Student: The target is an ArsR/SmtB family transcription factor from Alphaproteobacteria, possibly just one domain of it. A nanobody sits on a mostly helical site that mixes hydrophobic side chains with arginines and histidines.

The target sequence is MSIEDQYDALFKALGHRVRRRLLDLLRSGPQTTGHLCEAMHELDRCTVMQHLRVLERAGLVVVERRGRERWNHFDALPIHDLLYRAVAN

The starting nanobody is QVQLQESGGGLVQAGGSLRLSCAASGRTSGILATGWFRQAPGKEREFVATVASGDDSTVYADFVKGRFTLSRDNAKNMVYLQMNSLKPEDTAVYYCGALAIDDDGDYGIISIYWGQGTQVTVSS

The predicted pose of the binder on its target:
């Protein structure tokens, strides 16, 4: 993925209020997809999972499988990289 | 919109310490990450350290190697860089930079904001 593709993916991922809310829920630690769906009760599971896939493609969510559960981890590394690259060209 | 104000620079002898401060004002709720960068005369601006607002993780440049510590005070919208064991090669203008989302319209826009810089001079 090119640097410009990484910027586009991050902008897309962070530009939606639902995805920012999902990241806020993950600030205190990893959460299962089920817990996130419960917290986002106004949305169905399919819609929440679509948002999580966008976050995962952007590198902001890393999924750990524990049996049948999907544990979603917030990874701020792409955000660090975006700011770091601001001075590198 | 975010405004950044650096302070704490100055002249110090090698082996000494300085604490840089970055005060953020304006629409600070949109800040995703804040960091310190530096630029020595005739050189490109280079990364020093960043902290992400989301998970409070920090990343340091390799040359820091435990000499500098980045910390954040959310209540005051402050980010601090404690610089210890300073060397003449640390002489530079230090800039605070912030990555922020500007949600003032129909779309979120990611922007980078810079402070004016603060001079750090380390004499031998």
């Amino acid at each position: 993925m090119s640097i410009e593709d990484q910027y586009d993916a991050l902008f897309k991922a962070l530009g939606h209020r639902v995805r920012r809310r999902l990241l806020d829920l993950l600030r205190s630690g990893p959460q299962t997809t089920g817990h996130l769906c419960e917290a986002m009760h106004e949305l169905d599971r399919c819609t929440v999972m679509q948002h999580l896939r966008v976050l995962e493609r952007a590198g902001l969510v890393v999924v750990e499988r524990r049996g049948r559960e999907r544990w979603n981890h917030f990874d701020a590394l792409p955000i660090h990289d975006l700011l770091y690259r601001a001075v590198a060209n | 919109q975010v405004q950044l104000q650096e302070s704490g620079g100055g002249l110090v002898q090698a082996g000494g310490s300085l604490r840089l401060s970055c005060a953020a004002s304006g629409r600070t709720s949109g800040i995703l990450a804040t960091g310190w960068f530096r630029q020595a005369p005739g050189k490109e601006r280079e990364f020093v350290a960043t902290v992400a607002s989301g998970d409070d993780s920090t990343v340091y440049a390799d040359f820091v190697k435990g000499r500098f510590t980045l910390s954040r005070d959310n209540a005051k919208n402050m980010v601090y860089l404690q610089m210890n064991s300073l060397k003449p090669e640390d002489t530079a203008v230090y800039y605070c930079g912030a990555l922020a989302i500007d949600d003032d319209g129909d779309y979120g826009i990611i922007s980078i904001y810079w402070g004016q810089g603060t001079q750090v001079t380390v004499s031998s």

Numbering is sequential along each chain, with no antibody scheme. What is our evidence?

Tutor: All structures and binding outcomes here are computed by a model rather than measured.

Student: The first step combines the nanobody mutations G54→D and G108→D. G54 in CDR2 grazes the target's R27 and F74, and G108 in CDR3 grazes its F11 and G15. What happens?

Tutor: The pair gives a predicted loss, so the starting design stays. The model cannot place this variant reliably. Either site may lack room or need glycine's flexibility, but we cannot tell which.

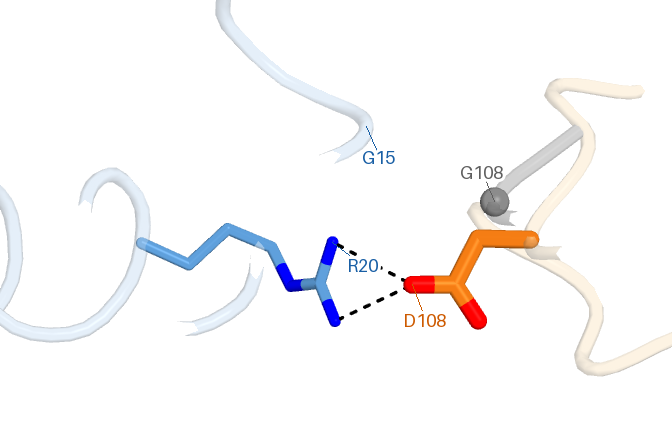
G108→D is shown near target G15 and R20, with the old residue gray, the new one orange and the target's residues blue. These views use one predicted model apiece and draw its polar contacts as dashes; the text goes by what most predictions agree on, which may be fewer bonds.

Student: What about T50→F? This CDR2 threonine hydrogen-bonds to the target's H80 and rests against its L83.

Tutor: It is predicted to bind far more weakly and is dropped. No trustworthy pose emerges, but phenylalanine has no hydroxyl for H80, and its ring is probably too bulky here.

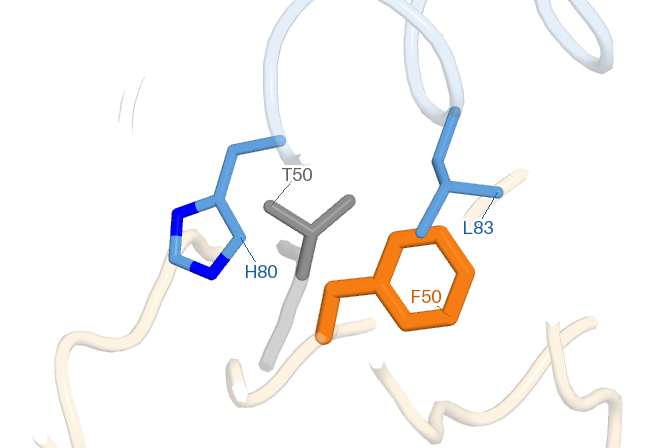
T50→F is shown with target H80 and L83.

Student: D55 in CDR2 hydrogen-bonds to the backbone of target A76. How does D55→N fare?

Tutor: Predicted binding is about the same, and D55 stays. Asparagine bonds to the backbone of target F74 instead and lies against that residue. The negative charge seems dispensable.

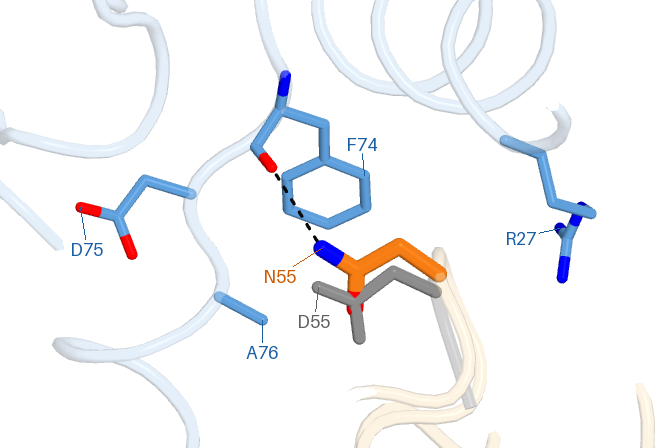
D55→N is shown with target R27, F74, D75 and A76.

Student: Next is A52→L with I110→V. A52 in CDR2 touches target H80, while I110 in CDR3 lies against target F11 and L14.

Tutor: Together they bring a predicted loss, and neither is kept. Leucine reaches the target's F74, A76 and I79 as well as H80, and valine retains both of isoleucine's partners. The wider contact does not explain the result; crowding at 52 is possible, but this step cannot separate the mutations.

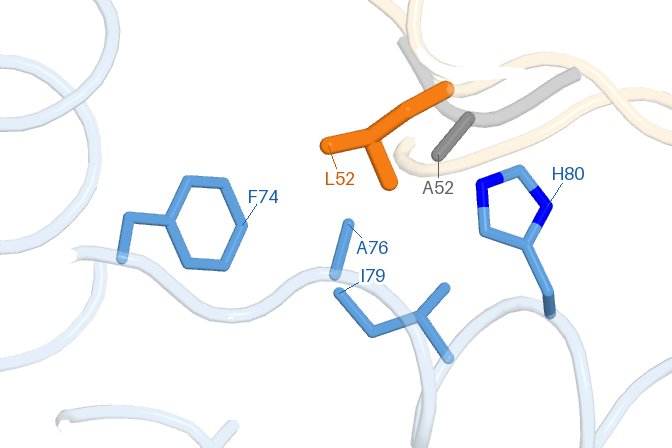
A52→L is shown with target F74, A76, I79 and H80.

Student: And I110→R alone, on that same F11 and L14 patch?

Tutor: That variant is predicted to bind more weakly, so isoleucine remains. Arginine touches F11 but loses L14, although the nanobody's L32 now meets L14. A charged group probably suits this hydrophobic patch poorly.

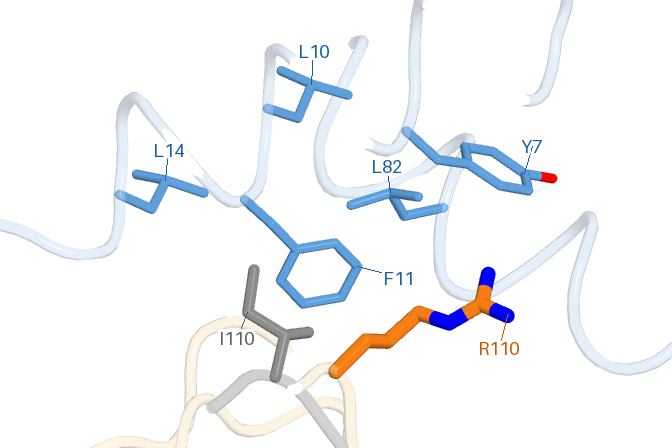
I110→R is shown with target Y7, L10, F11, L14 and L82.

Student: What does T50→S do, given the threonine's bond to target H80 and contact with L83?

Tutor: It yields a predicted gain and becomes the best design so far. Serine keeps the hydrogen bond and gives up the L83 contact. The nanobody's R72 no longer sits near the like-charged target R27, though its D55 now approaches target D75 and rests on A76. Removing a methyl group may relieve a tight fit while preserving the useful hydroxyl.

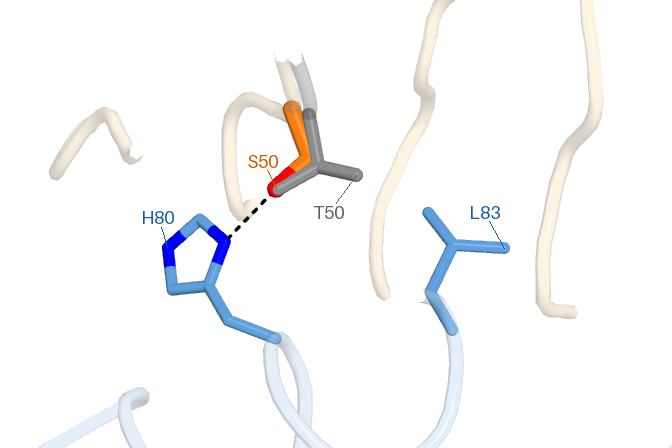
T50→S is shown with target H80 and L83.

Student: On that S50 design, consider T58→S with L99→D. T58 in CDR2 only brushes target H80, and L99 in CDR3 presses against target L82.

Tutor: The result is a predicted loss, and both are discarded. S58 still only brushes H80, while D99 makes scant contact with target I79, L82 and L83. The nanobody's I110 picks up L82. Placing a carboxylate among hydrophobic residues is the likelier cost, although it is not tested alone.

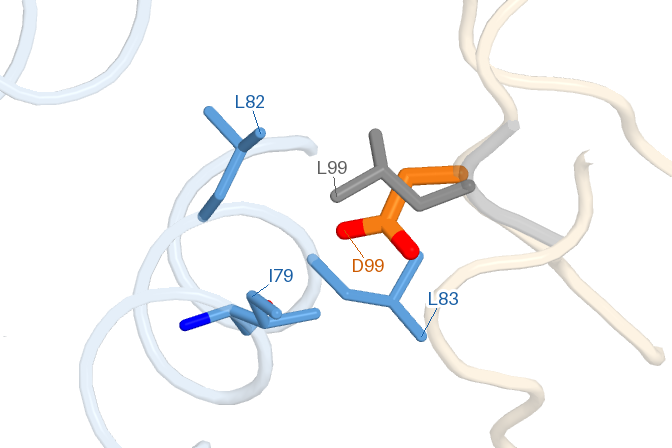
L99→D is shown with target I79, L82 and L83.

Student: How about S50→L, replacing the serine that bonds to target H80?

Tutor: The predicted loss is large, so serine stays. As with phenylalanine, the model finds no dependable pose. Both results suggest that this spot wants a small hydrogen-bonding side chain and rejects hydrophobic bulk.

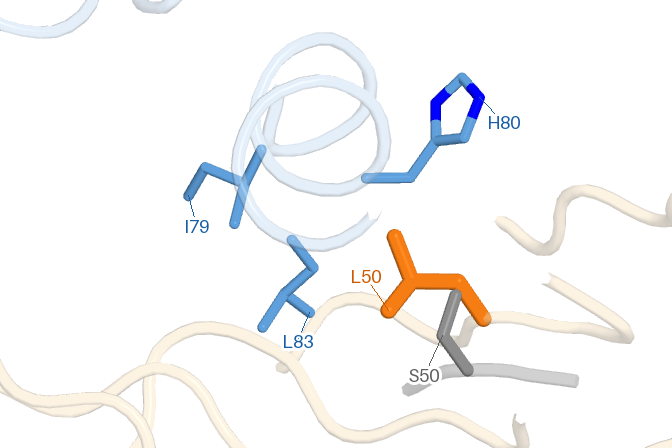
S50→L is shown with target I79, H80 and L83.

Student: Now I101→V and Y107→N, both in CDR3. I101 contacts target L14 and R20, while Y107 skims target G15 and R20.

Tutor: This design is predicted to bind more tightly, and both mutations join S50 in the best design so far. V101 keeps R20 but leaves L14, and N107 forms a backbone-to-backbone hydrogen bond with G15. In CDR1, L32 meets target L14 and A33 meets target L83. The gain comes despite the nanobody's D103 losing its salt bridge to R20. Smaller side chains may let the loop settle differently, but neither mutation can take the credit alone.

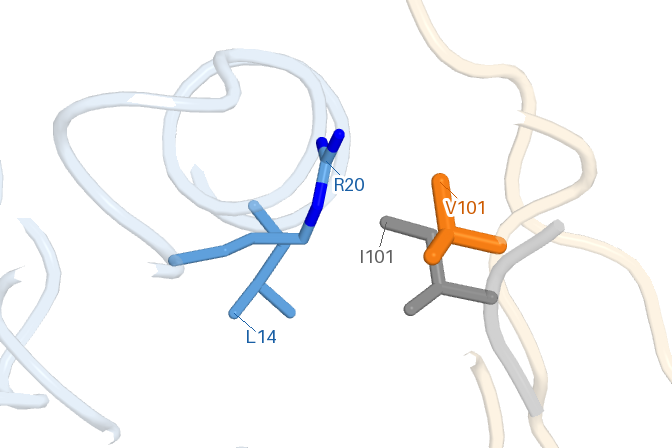
I101→V is shown with target L14 and R20.

Student: What of G97→K with D104→A? In CDR3, G97 hardly reaches target L83, and D104 lightly touches target R17 and R20.

Tutor: Predicted binding holds about level, so neither is adopted. K97 lies against L83 and hydrogen-bonds to the backbones of target L83 and A86, while A104 just grazes R20. Meanwhile, the nanobody's framework residues F37 and R45 lose target V87, and F37 also loses L83. The new contacts may simply offset the lost ones.

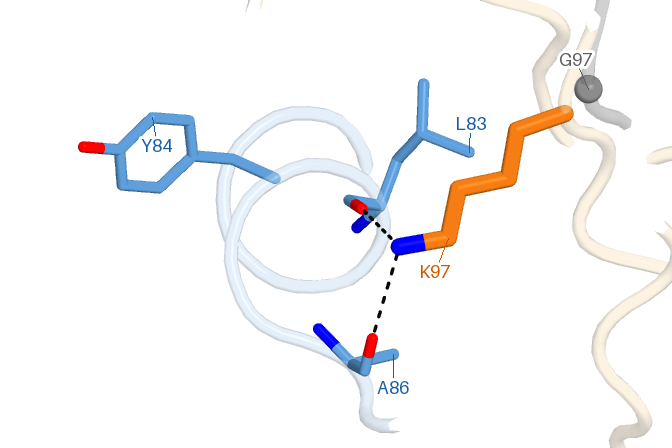
G97→K is shown with target L83, Y84 and A86.

Student: Suppose we take A52→R by itself, where alanine rests on target H80.

Tutor: A large predicted loss follows, and alanine is retained. Arginine lies against target F74 and A76 instead of H80, and the nanobody's D55 loses its bond to the A76 backbone. Taken with the leucine variant, this suggests that a bigger side chain at 52 disturbs how CDR2 sits.

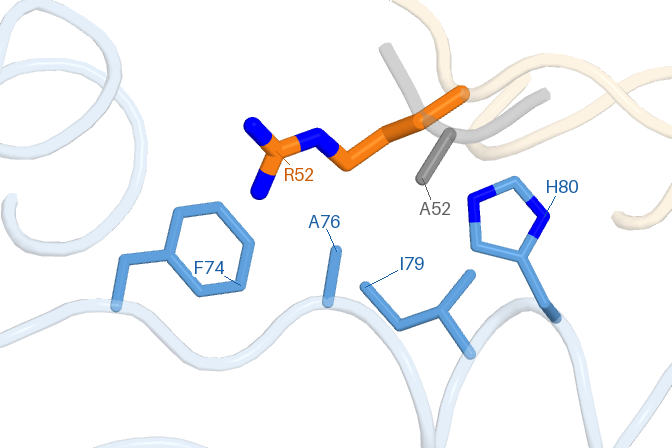
A52→R is shown with target F74, A76, I79 and H80.

Student: S53 in CDR2 hydrogen-bonds through its backbone to target R27. What does S53→A do?

Tutor: There is no real change in predicted binding, and S53 stays. Alanine makes the same backbone bond, so the serine's hydroxyl appears to add little.

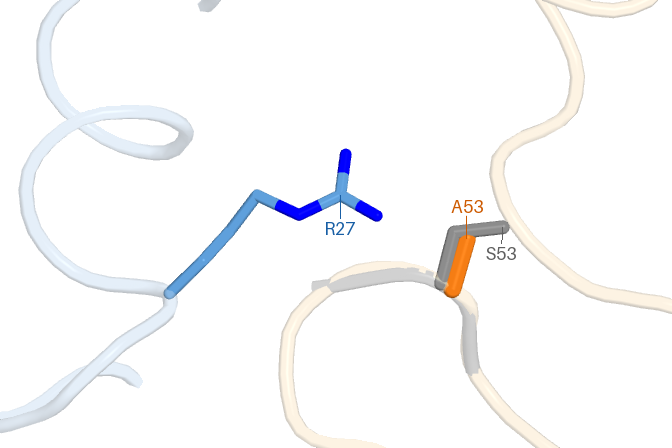
S53→A is shown with target R27.

Student: V101 lies against the target's R20. What comes of V101→E?

Tutor: It is predicted to bind much more weakly, so valine stays. Glutamate keeps the contact and forms a salt bridge with R20. However, other CDR3 contacts vanish: D103's backbone bond to R20, G105's backbone bond with target R17, and D106's contact with target H16. The new charge pair probably comes at the expense of the whole loop's fit.

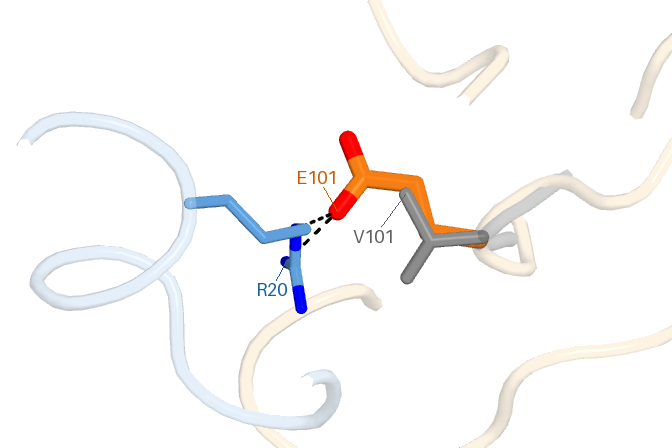
V101→E is shown with target R20.

Student: And V59→I, where the CDR2 valine sits against target H80?

Tutor: The prediction is essentially unchanged, and V59 is kept. Isoleucine also sits against H80, while the nanobody's A33 and L99 lose touch with target L83. The extra carbon seems tolerated without offering any advantage.

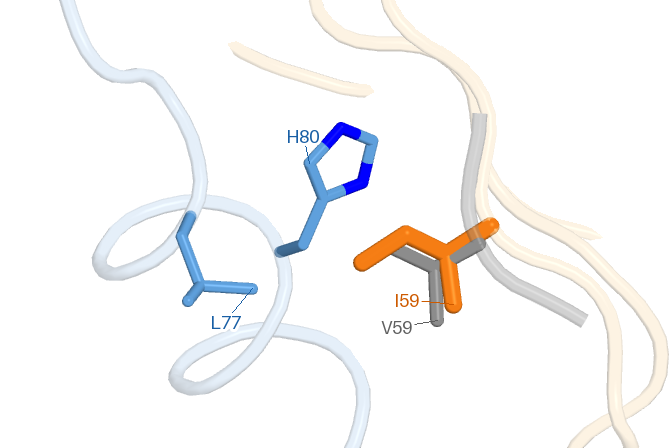
V59→I is shown with target L77 and H80.

Student: Next, S50→Q comes with V51→T. S50 bonds to target H80, which its neighbour V51 only grazes.

Tutor: The pair suffers a large predicted loss and is set aside. Glutamine hydrogen-bonds to both the side chain and backbone of H80 and presses against H80 and L83. T51 remains marginal, and the nanobody's L99 loses target L83. The result fits a size limit at 50 even for a polar residue, though V51→T may contribute.

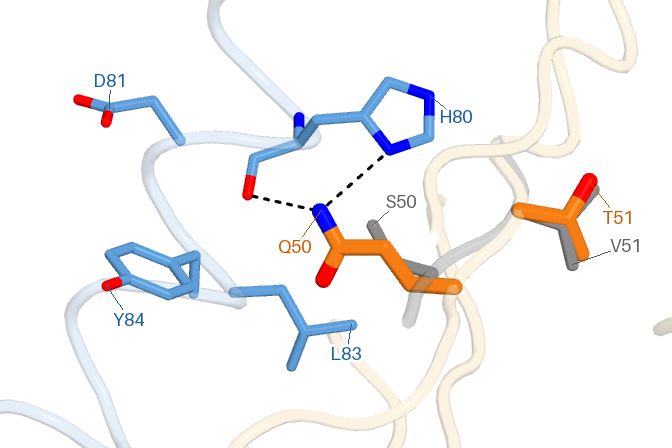
S50→Q and V51→T are shown with target H80, D81, L83 and Y84.

Student: G35 in CDR1 makes only faint contact with target L83. How does G35→V turn out?

Tutor: It brings a predicted gain and joins the best design so far. Valine rests against L83, while the nanobody's A33 and F37 give up that residue and its A52 leaves H80. In the framework, R45 gains hydrogen bonds to the backbones of target V87 and N89, and F47 reaches V87. Valine probably fills space that glycine leaves empty and helps seat the framework on this helix.

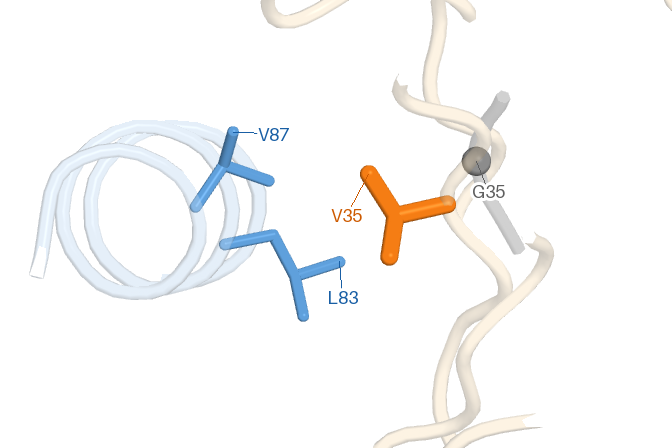
G35→V is shown with target L83 and V87.

Student: With V35 in place, what about D106→E? This CDR3 aspartate touches target H16 and forms a salt bridge with target R17.

Tutor: Predicted binding hardly moves, so D106 remains. Glutamate keeps H16 but replaces the salt bridge with a backbone-to-backbone bond to R17. The nanobody's I110 gains target G15, while its D103 and G105 lose their backbone bonds to R20, and G105 its bond to R17. The loop seems to have alternative arrangements of similar worth.

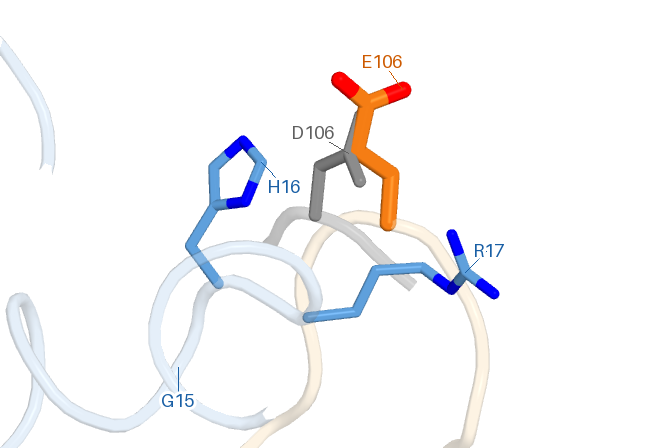
D106→E is shown with target G15, H16 and R17.

Student: And D103→E with I110→V? D103 bonds through its backbone to target R20, and I110 covers target F11 and L14.

Tutor: The predicted effect is neutral, and neither is carried forward. E103 only grazes R20, while V110 holds both hydrophobic partners. The nanobody's G105 and N107 lose their backbone bonds to the target, and its D106 gains one with R17. Valine seems acceptable at 110, which hints that A52→L causes the earlier paired loss, though the backgrounds differ.

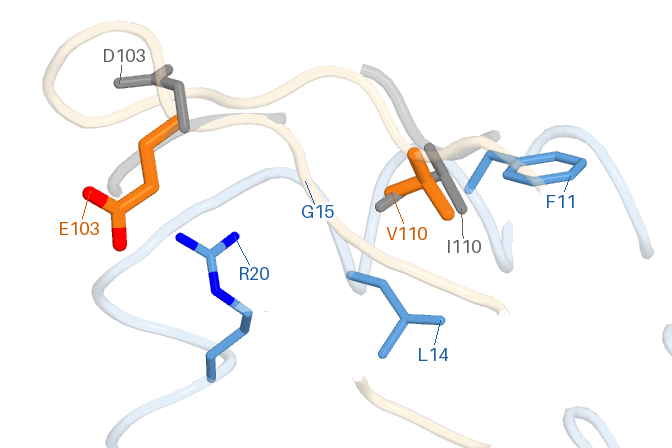
D103→E and I110→V are shown with target F11, L14, G15 and R20.

Student: Which design is best overall?

Tutor: The one carrying G35→V, T50→S, I101→V and Y107→N. It is predicted to bind far more tightly than the starting nanobody, and the model is confident in its interface.

Its sequence is QVQLQESGGGLVQAGGSLRLSCAASGRTSGILATVWFRQAPGKEREFVASVASGDDSTVYADFVKGRFTLSRDNAKNMVYLQMNSLKPEDTAVYYCGALAVDDDGDNGIISIYWGQGTQVTVSS

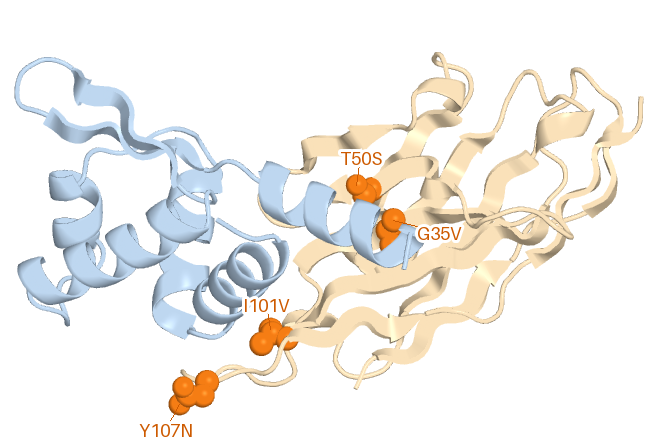
The whole final complex is shown with the target pale blue, the nanobody pale orange and the side chains that differ from the start as orange spheres.

Student: So what does this target want from a binder?

Tutor: The predictions favor hydrophobic cover for the target's L82, L83, Y84 and V87, supplied by the nanobody's L99, V35, F47 and F37, with R45 bonding to the nearby target backbone. At target H80, they favor a small hydroxyl-bearing residue at 50, ideally serine, alongside hydrogen bonds from S57 and valine or isoleucine at 59.

Target F11 and L14 suit an aliphatic residue at 110, with L32 also covering L14. Along target G15, H16, R17 and R20, the favored CDR3 has V101 and N107 and relies largely on backbone hydrogen bonds, which can rearrange somewhat.

The predictions argue against large side chains at 50 and 52, glutamate at 101 and arginine at 110. Aspartate at 99, or at 54 and 108 together, also looks unfavorable, though that evidence comes from paired mutations. An added salt bridge or hydrogen bond is no sure route to a predicted gain when it disturbs the contacts around it.